Interviewer: The target is the PNT domain of the human ETS-related transcription factor Elf-3: NPQMSLEGTEKASWLGEQPQFWSKTQVLDWISYQVEKNKYDASAIDFSRCDMDGATLCNCALEELRLVFGPLGDQLHAQLRDLTSSS

The starting antibody Fv, with heavy (HC) and light (LC) chains each numbered sequentially, is: VH: EVQLVQSGAEVKKPGSSVKVSCKASGGTSSNRYTSWVRQAPGQGLEWMGGIIPRFGTTNYAQKFQGRVTITADESTSTAYMELSSLRSEDTAVYYCARLEGDSYDDDYYSWGQGTLVTVSS VL: NFMLTQPHSVSESPGKTVTISCTRSSGKKFSFYLYWYQQRPGSAPTTVIYREDERPSGVPDRFSGSIDSSSNSASLTISGLKTEDEADYYCQSFDIYSISYVFGGGTKLTVL

Predicted structure:
Amino acid sequence: NPQMSLEGTEKASWLGEQPQFWSKTQVLDWISYQVEKNKYDASAIDFSRCDMDGATLCNCALEELRLVFGPLGDQLHAQLRDLTSSS
Amino acid sequence: EVQLVQSGAEVKKPGSSVKVSCKASGGTSSNRYTSWVRQAPGQGLEWMGGIIPRFGTTNYAQKFQGRVTITADESTSTAYMELSSLRSEDTAVYYCARLEGDSYDDDYYSWGQGTLVTVSS
Amino acid sequence: NFMLTQPHSVSESPGKTVTISCTRSSGKKFSFYLYWYQQRPGSAPTTVIYREDERPSGVPDRFSGSIDSSSNSASLTISGLKTEDEADYYCQSFDIYSISYVFGGGTKLTVL
Repeated sequence: NPQMSLEGTEKASWLGEQPQFWSKTQVLDWISYQVEKNKYDASAIDFSRCDMDGATLCNCALEELRLVFGPLGDQLHAQLRDLTSSS
Repeated sequence: EVQLVQSGAEVKKPGSSVKVSCKASGGTSSNRYTSWVRQAPGQGLEWMGGIIPRFGTTNYAQKFQGRVTITADESTSTAYMELSSLRSEDTAVYYCARLEGDSYDDDYYSWGQGTLVTVSS
Repeated sequence: NFMLTQPHSVSESPGKTVTISCTRSSGKKFSFYLYWYQQRPGSAPTTVIYREDERPSGVPDRFSGSIDSSSNSASLTISGLKTEDEADYYCQSFDIYSISYVFGGGTKLTVL
């Protein structure tokens, strides 16, 4: 079952694609995953600011991610750098 | 290399407002976070606030909250800082500083040339 | 907001090494969000260190930055001093929780 639970979600919609090619939906899914994975308070994030595709997300500087996502910004930045530089 | 060109010097009377512009030119069209910093004569740098133009997200130093308004026009790659209710102690050089480059690897600031605002009766 | 304290001035001879400190006054632990700017007289500032210890392209490797979390401080170290290094130096930190920037008071470096 491809929609198999959150605990079995190794085949998330963004997997297998470089972040710069993610759709807006894939970006939102990935950020939601990061929020949950890092046990972040989802209510502290203005998700209306997540209306961006992967190309836009990957062009955000660390300072911009911090302004938009607060403390989660550092984690997002590190993950994006890992995902884009390791391929 | 991106260059930041600011509007020219201004002489203002107490109680009035000033609006300083900061245009990015000579580089790519990325509209990165732009910060505004001032420096009174013989004094250090003082952060006022900034904006991410593509999101409209702003942040302001508490000291200037209510007197400063920072805006941006993505189409012209220009940021603006307006300071109202001017006093003589607002006499300073006003700088814009913008995150460098068009890639996520560039996250240091390039600075405009500065705009002298003199507030005198 | 916290305050960043720098010495008002430092001096050292050409060829030598100088260290400029930047100490956070109190509150939360010192973050890794630290910049150093150089400002020569009559000029706009330029970035010499970002992300605590990274150098922009074109900044000589004799400029280095470091963080000491135990003393809640950061340092800019300039080795092999040259007369052209004579300038004011400012640290800047970012408070990720209050979304605020803070500058240190600045340090005048004299190269004698």

Designer: All structures and binding outcomes here are computed, not measured.

Interviewer: Does LC Y33E compromise binding relative to the start?

Designer: No, it's a predicted improvement and becomes the incumbent, the design we build on. The start has no reliable docking position. Now the CDR-L1 glutamate forms a salt bridge with target R66, which may outweigh its resting against the like-charged target E63.

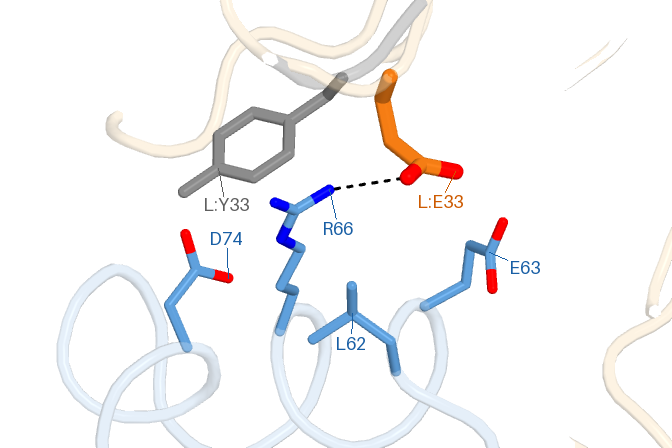
LC Y33E near target E63 and R66, with the old side chain gray, the new orange and target residues blue. Each close-up shows one of several predicted models, with close polar atoms joined by dashes; the discussion ignores those that don't recur across predictions.

Interviewer: Does HC R32N/N59K with LC I99S weaken the interaction?

Designer: Yes, the predicted interaction weakens greatly, so the incumbent stays. HC N59 and LC I99 lie against target L67 beforehand, and HC R32 grazes target E64. Afterward no dependable pose remains, and no single substitution can be blamed.

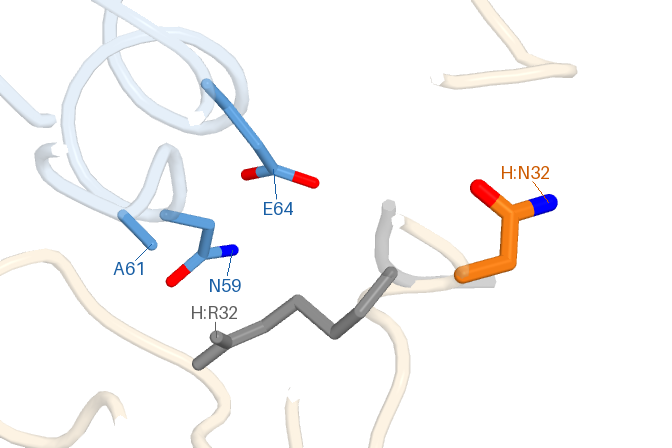
HC R32N near target N59, A61 and E64.

Interviewer: Would LC I99K help or hurt?

Designer: It's predicted to help slightly, and is kept. Like isoleucine, this CDR-L3 lysine packs against target L67, but it also hydrogen-bonds to that residue's backbone. A carbon stem with a polar tip plausibly serves both purposes.

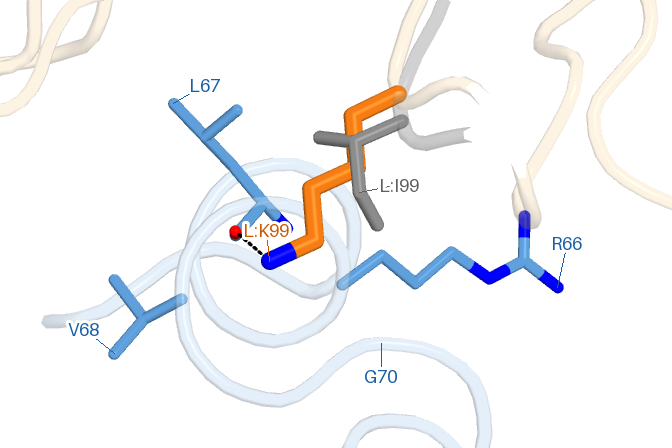
LC I99K near target L67, V68 and G70.

Interviewer: Choose one label for LC F94L: beneficial, detrimental or neutral.

Designer: Beneficial in the model, so it carries forward. Phenylalanine packs against target R66, while leucine reaches target L67 too, perhaps fitting the helix better. Elsewhere, HC R32 gains a salt bridge to target E64.

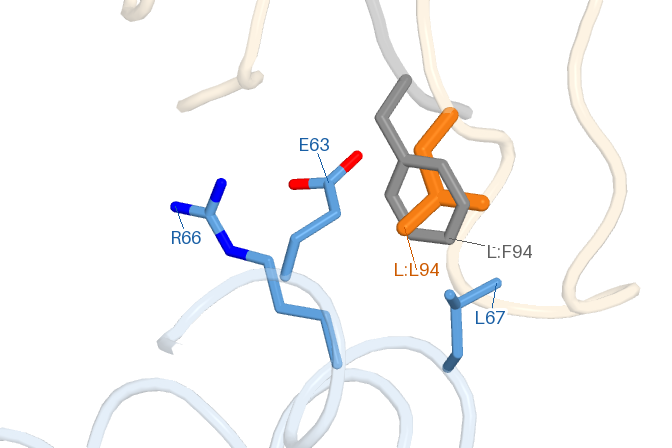
LC F94L near target E63, R66 and L67.

Interviewer: Does HC D102A weaken binding?

Designer: No, predicted binding looks unaffected, and the incumbent stays. Neither side chain at this CDR-H3 position holds a target contact. HC F55 picks up target R49 without evident benefit.

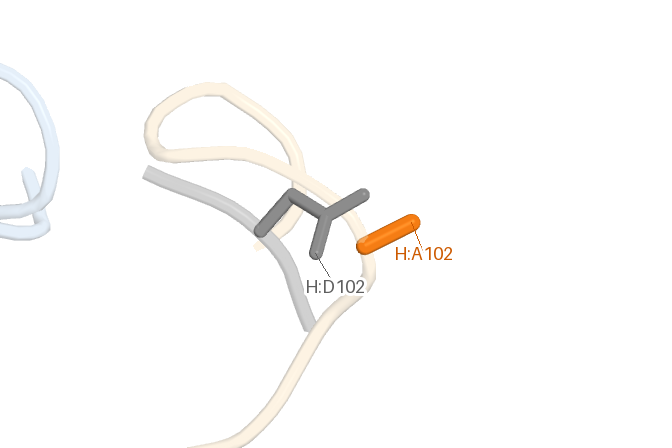
HC D102A, with no target residue close enough to draw.

Interviewer: Does LC Y101L compromise binding relative to the incumbent?

Designer: No, it roughly matches it in the predictions and isn't kept. Tyrosine hydrogen-bonds to target E63 and leans on target L67; leucine only brushes them. New backbone hydrogen bonds from HC Y104 to target C58 and C60 may compensate.

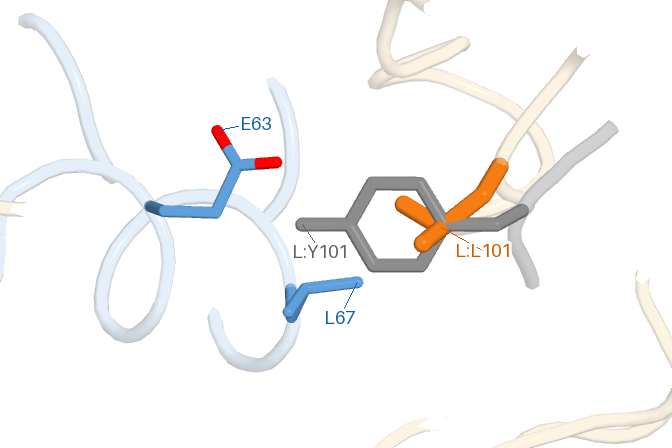
LC Y101L near target E63 and L67.

Interviewer: Does HC F55W/Y104R with LC I96S weaken the interaction?

Designer: No, the modelled interaction is essentially unaffected, so the incumbent remains. Tryptophan covers the same hydrophobic patch as phenylalanine: target M52, C60, V68 and F69. Arginine keeps tyrosine's neighbors, target H77 and R81, and extends to others, hydrogen-bonding to target T84. But serine gives up target P71, and LC E33 loses its salt bridge. Gains and losses may cancel.

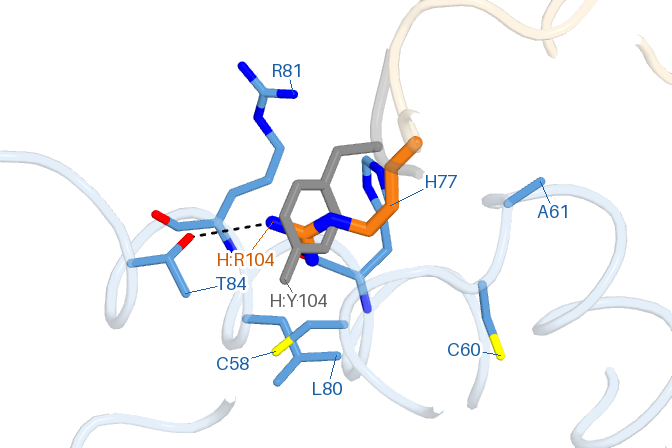
HC Y104R near target H77, L80, R81 and T84.

Interviewer: Would HC R32Y/R54Q with LC E33Y help or hurt?

Designer: It's expected to hurt, and the variant is dropped. The tyrosines still touch the target, but the salt bridges from HC R32 to target E64 and LC E33 to target R66 disappear. HC position 54 stays peripheral. Lost charge pairing is a plausible cause, though the substitutions can't be separated.

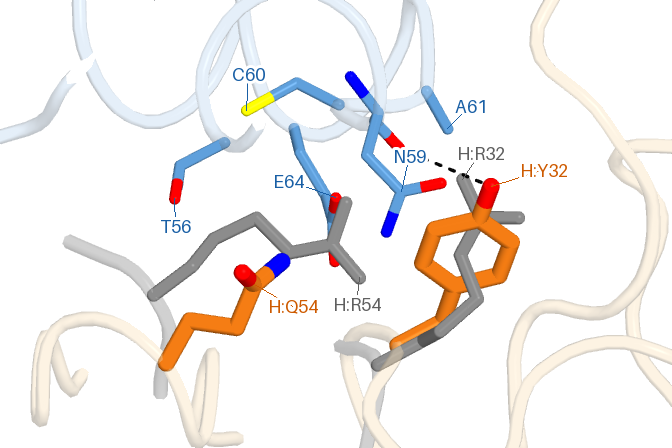
HC R32Y/R54Q near target T56, N59 and E64.

Interviewer: Is HC T34V/Y104E/D107S beneficial, detrimental or neutral?

Designer: Beneficial by prediction, making it the incumbent. HC D107 hydrogen-bonds to target E63's backbone but puts like charges together; serine, merely grazing target A61, may relieve that repulsion. HC Y104E trades packing on target H77 and R81 for light contact along target C58 to L62. HC position 34 has no lasting contact either way. Credit belongs to the set.

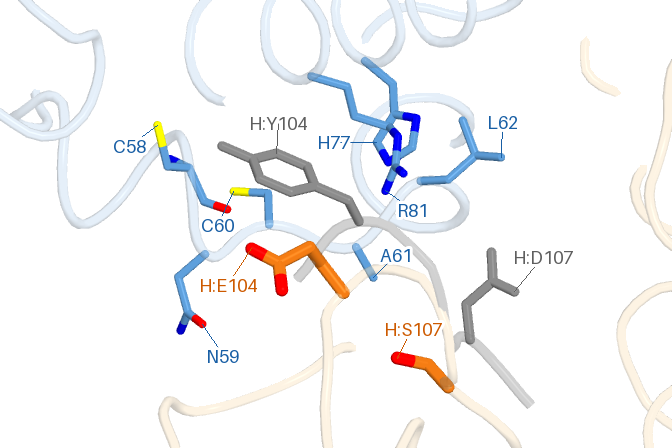
HC Y104E/D107S near target A61, L62, H77 and R81.

Interviewer: Does HC P53L/D102A with LC S98K weaken binding?

Designer: No, it strengthens predicted binding, and all are kept. None of these positions steadily touches the target before or after, so direct contacts don't explain it. The effect may be indirect, as HC R54 gains a salt bridge to target E64.

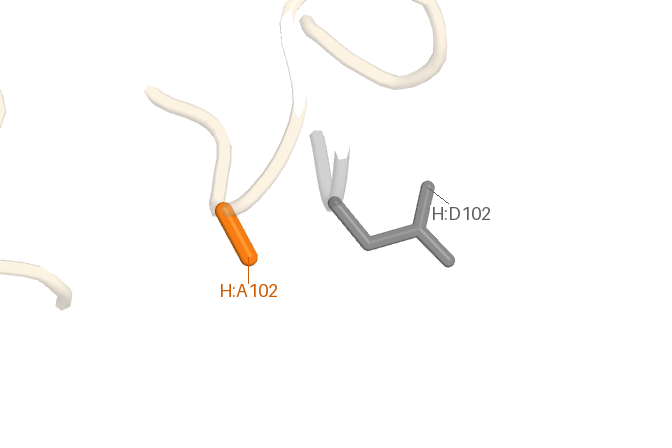
HC D102A, with no target residue within drawing range.

Interviewer: Does LC K29R compromise binding?

Designer: No, computed binding about matches the incumbent, which stays. Both side chains are positive, and neither holds on to the target.

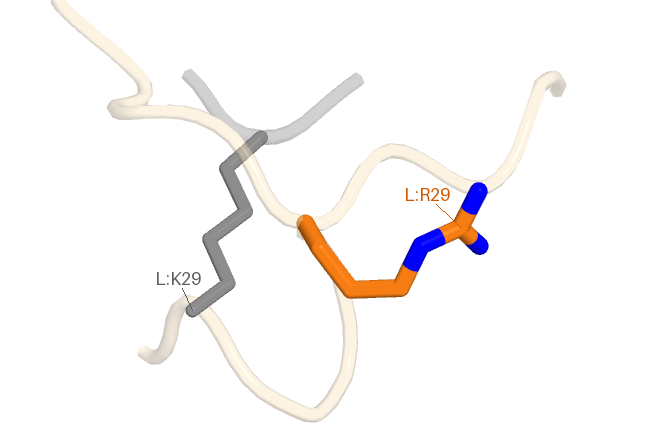
LC K29R, with the old binder overlaid on the new pose and no target residue close enough to draw.

Interviewer: Does HC R54I weaken the interaction?

Designer: No, the predicted interaction hardly changes, and the variant is set aside. This CDR-H2 arginine hydrogen-bonds to target N59's backbone and pairs with target E64. Isoleucine instead lies against target M52 and C60, and HC R32 also loses its salt bridge. Hydrophobic packing may offset the lost polar contacts.

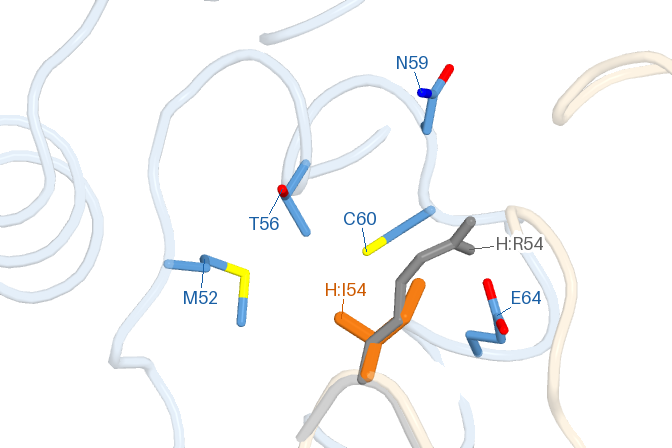
HC R54I near target M52, N59, C60 and E64.

Interviewer: Would LC K99R help or hurt?

Designer: Hurt, the model says, so lysine stays. Arginine keeps the hydrogen bond to target V68's backbone and adds one to target Y40, but stops packing against target L67. HC N59 and LC Y101 lose contacts with that leucine too, suggesting the bulkier tip unsettles its surroundings.

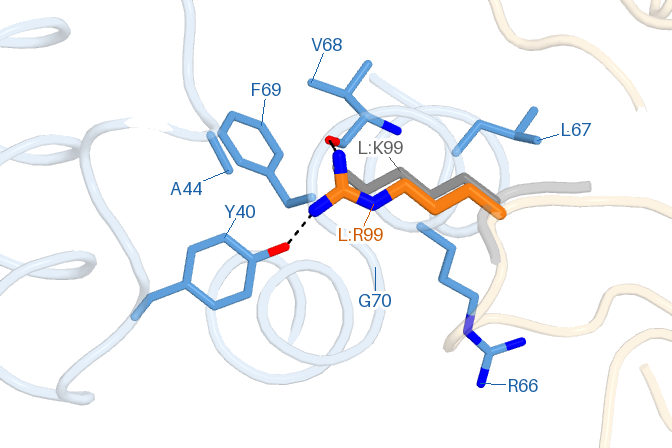
LC K99R near target Y40, L67 and V68.

Interviewer: Choose a label for LC Y101L on this incumbent: beneficial, detrimental or neutral.

Designer: Beneficial in the predictions, and it's kept. Leucine again gives up the hydrogen bond to target E63 and only skims target L67, which doesn't explain a gain. However, HC R32, A102 and E104 gain contacts with target N59. Since the same substitution is neutral earlier, its value seems to depend on the intervening changes.

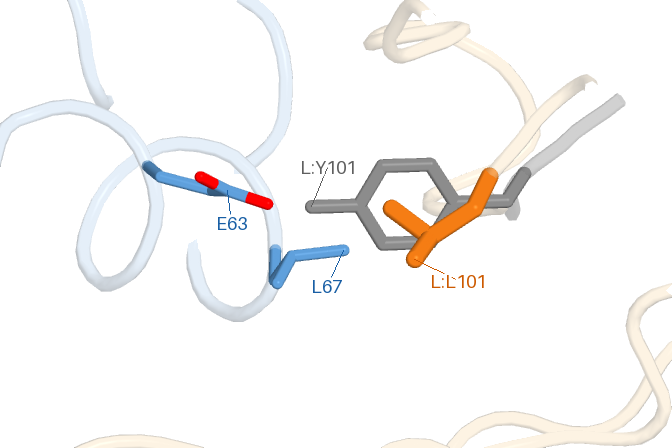
LC Y101L beside target E63 and L67.

Interviewer: Which design is best overall?

Designer: That last variant, predicted to bind far better than the start. It carries HC T34V/P53L/D102A/Y104E/D107S and LC Y33E/F94L/S98K/I99K/Y101L: VH: EVQLVQSGAEVKKPGSSVKVSCKASGGTSSNRYVSWVRQAPGQGLEWMGGIILRFGTTNYAQKFQGRVTITADESTSTAYMELSSLRSEDTAVYYCARLEGASEDDSYYSWGQGTLVTVSS VL: NFMLTQPHSVSESPGKTVTISCTRSSGKKFSFELYWYQQRPGSAPTTVIYREDERPSGVPDRFSGSIDSSSNSASLTISGLKTEDEADYYCQSLDIYKKSLVFGGGTKLTVL

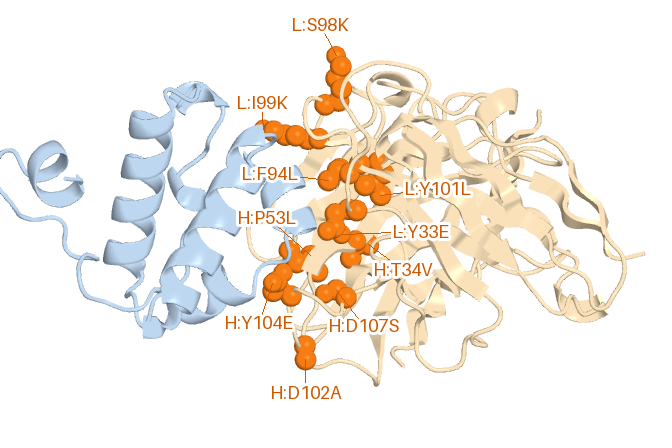
The final complex, with the target pale blue, the binder pale orange and side chains differing from the start as orange spheres.

Interviewer: What does this target want from a binder?

Designer: The predictions favor hydrophobic packing bordered by polar contacts. An aromatic at HC 55 covers target M52, C60, V68 and F69. Leucine at LC 94 and lysine at LC 99 pack around target L67, with the lysine also bonding to the backbone. HC R32 and R54 engage target N59 and E64, although isoleucine serves about as well at HC 54. HC E104 ends up paired with target R81, while HC Y109 and LC Y35 offer target E63 uncharged hydrogen bonds.

They also favor glutamate over tyrosine at LC 33, though its salt bridge doesn't survive in the final model, and leucine at LC 101 only in the later background. They disfavor arginine at LC 99, the tested combinations that replace HC R32, and possibly an acid at HC 107 beside target E63.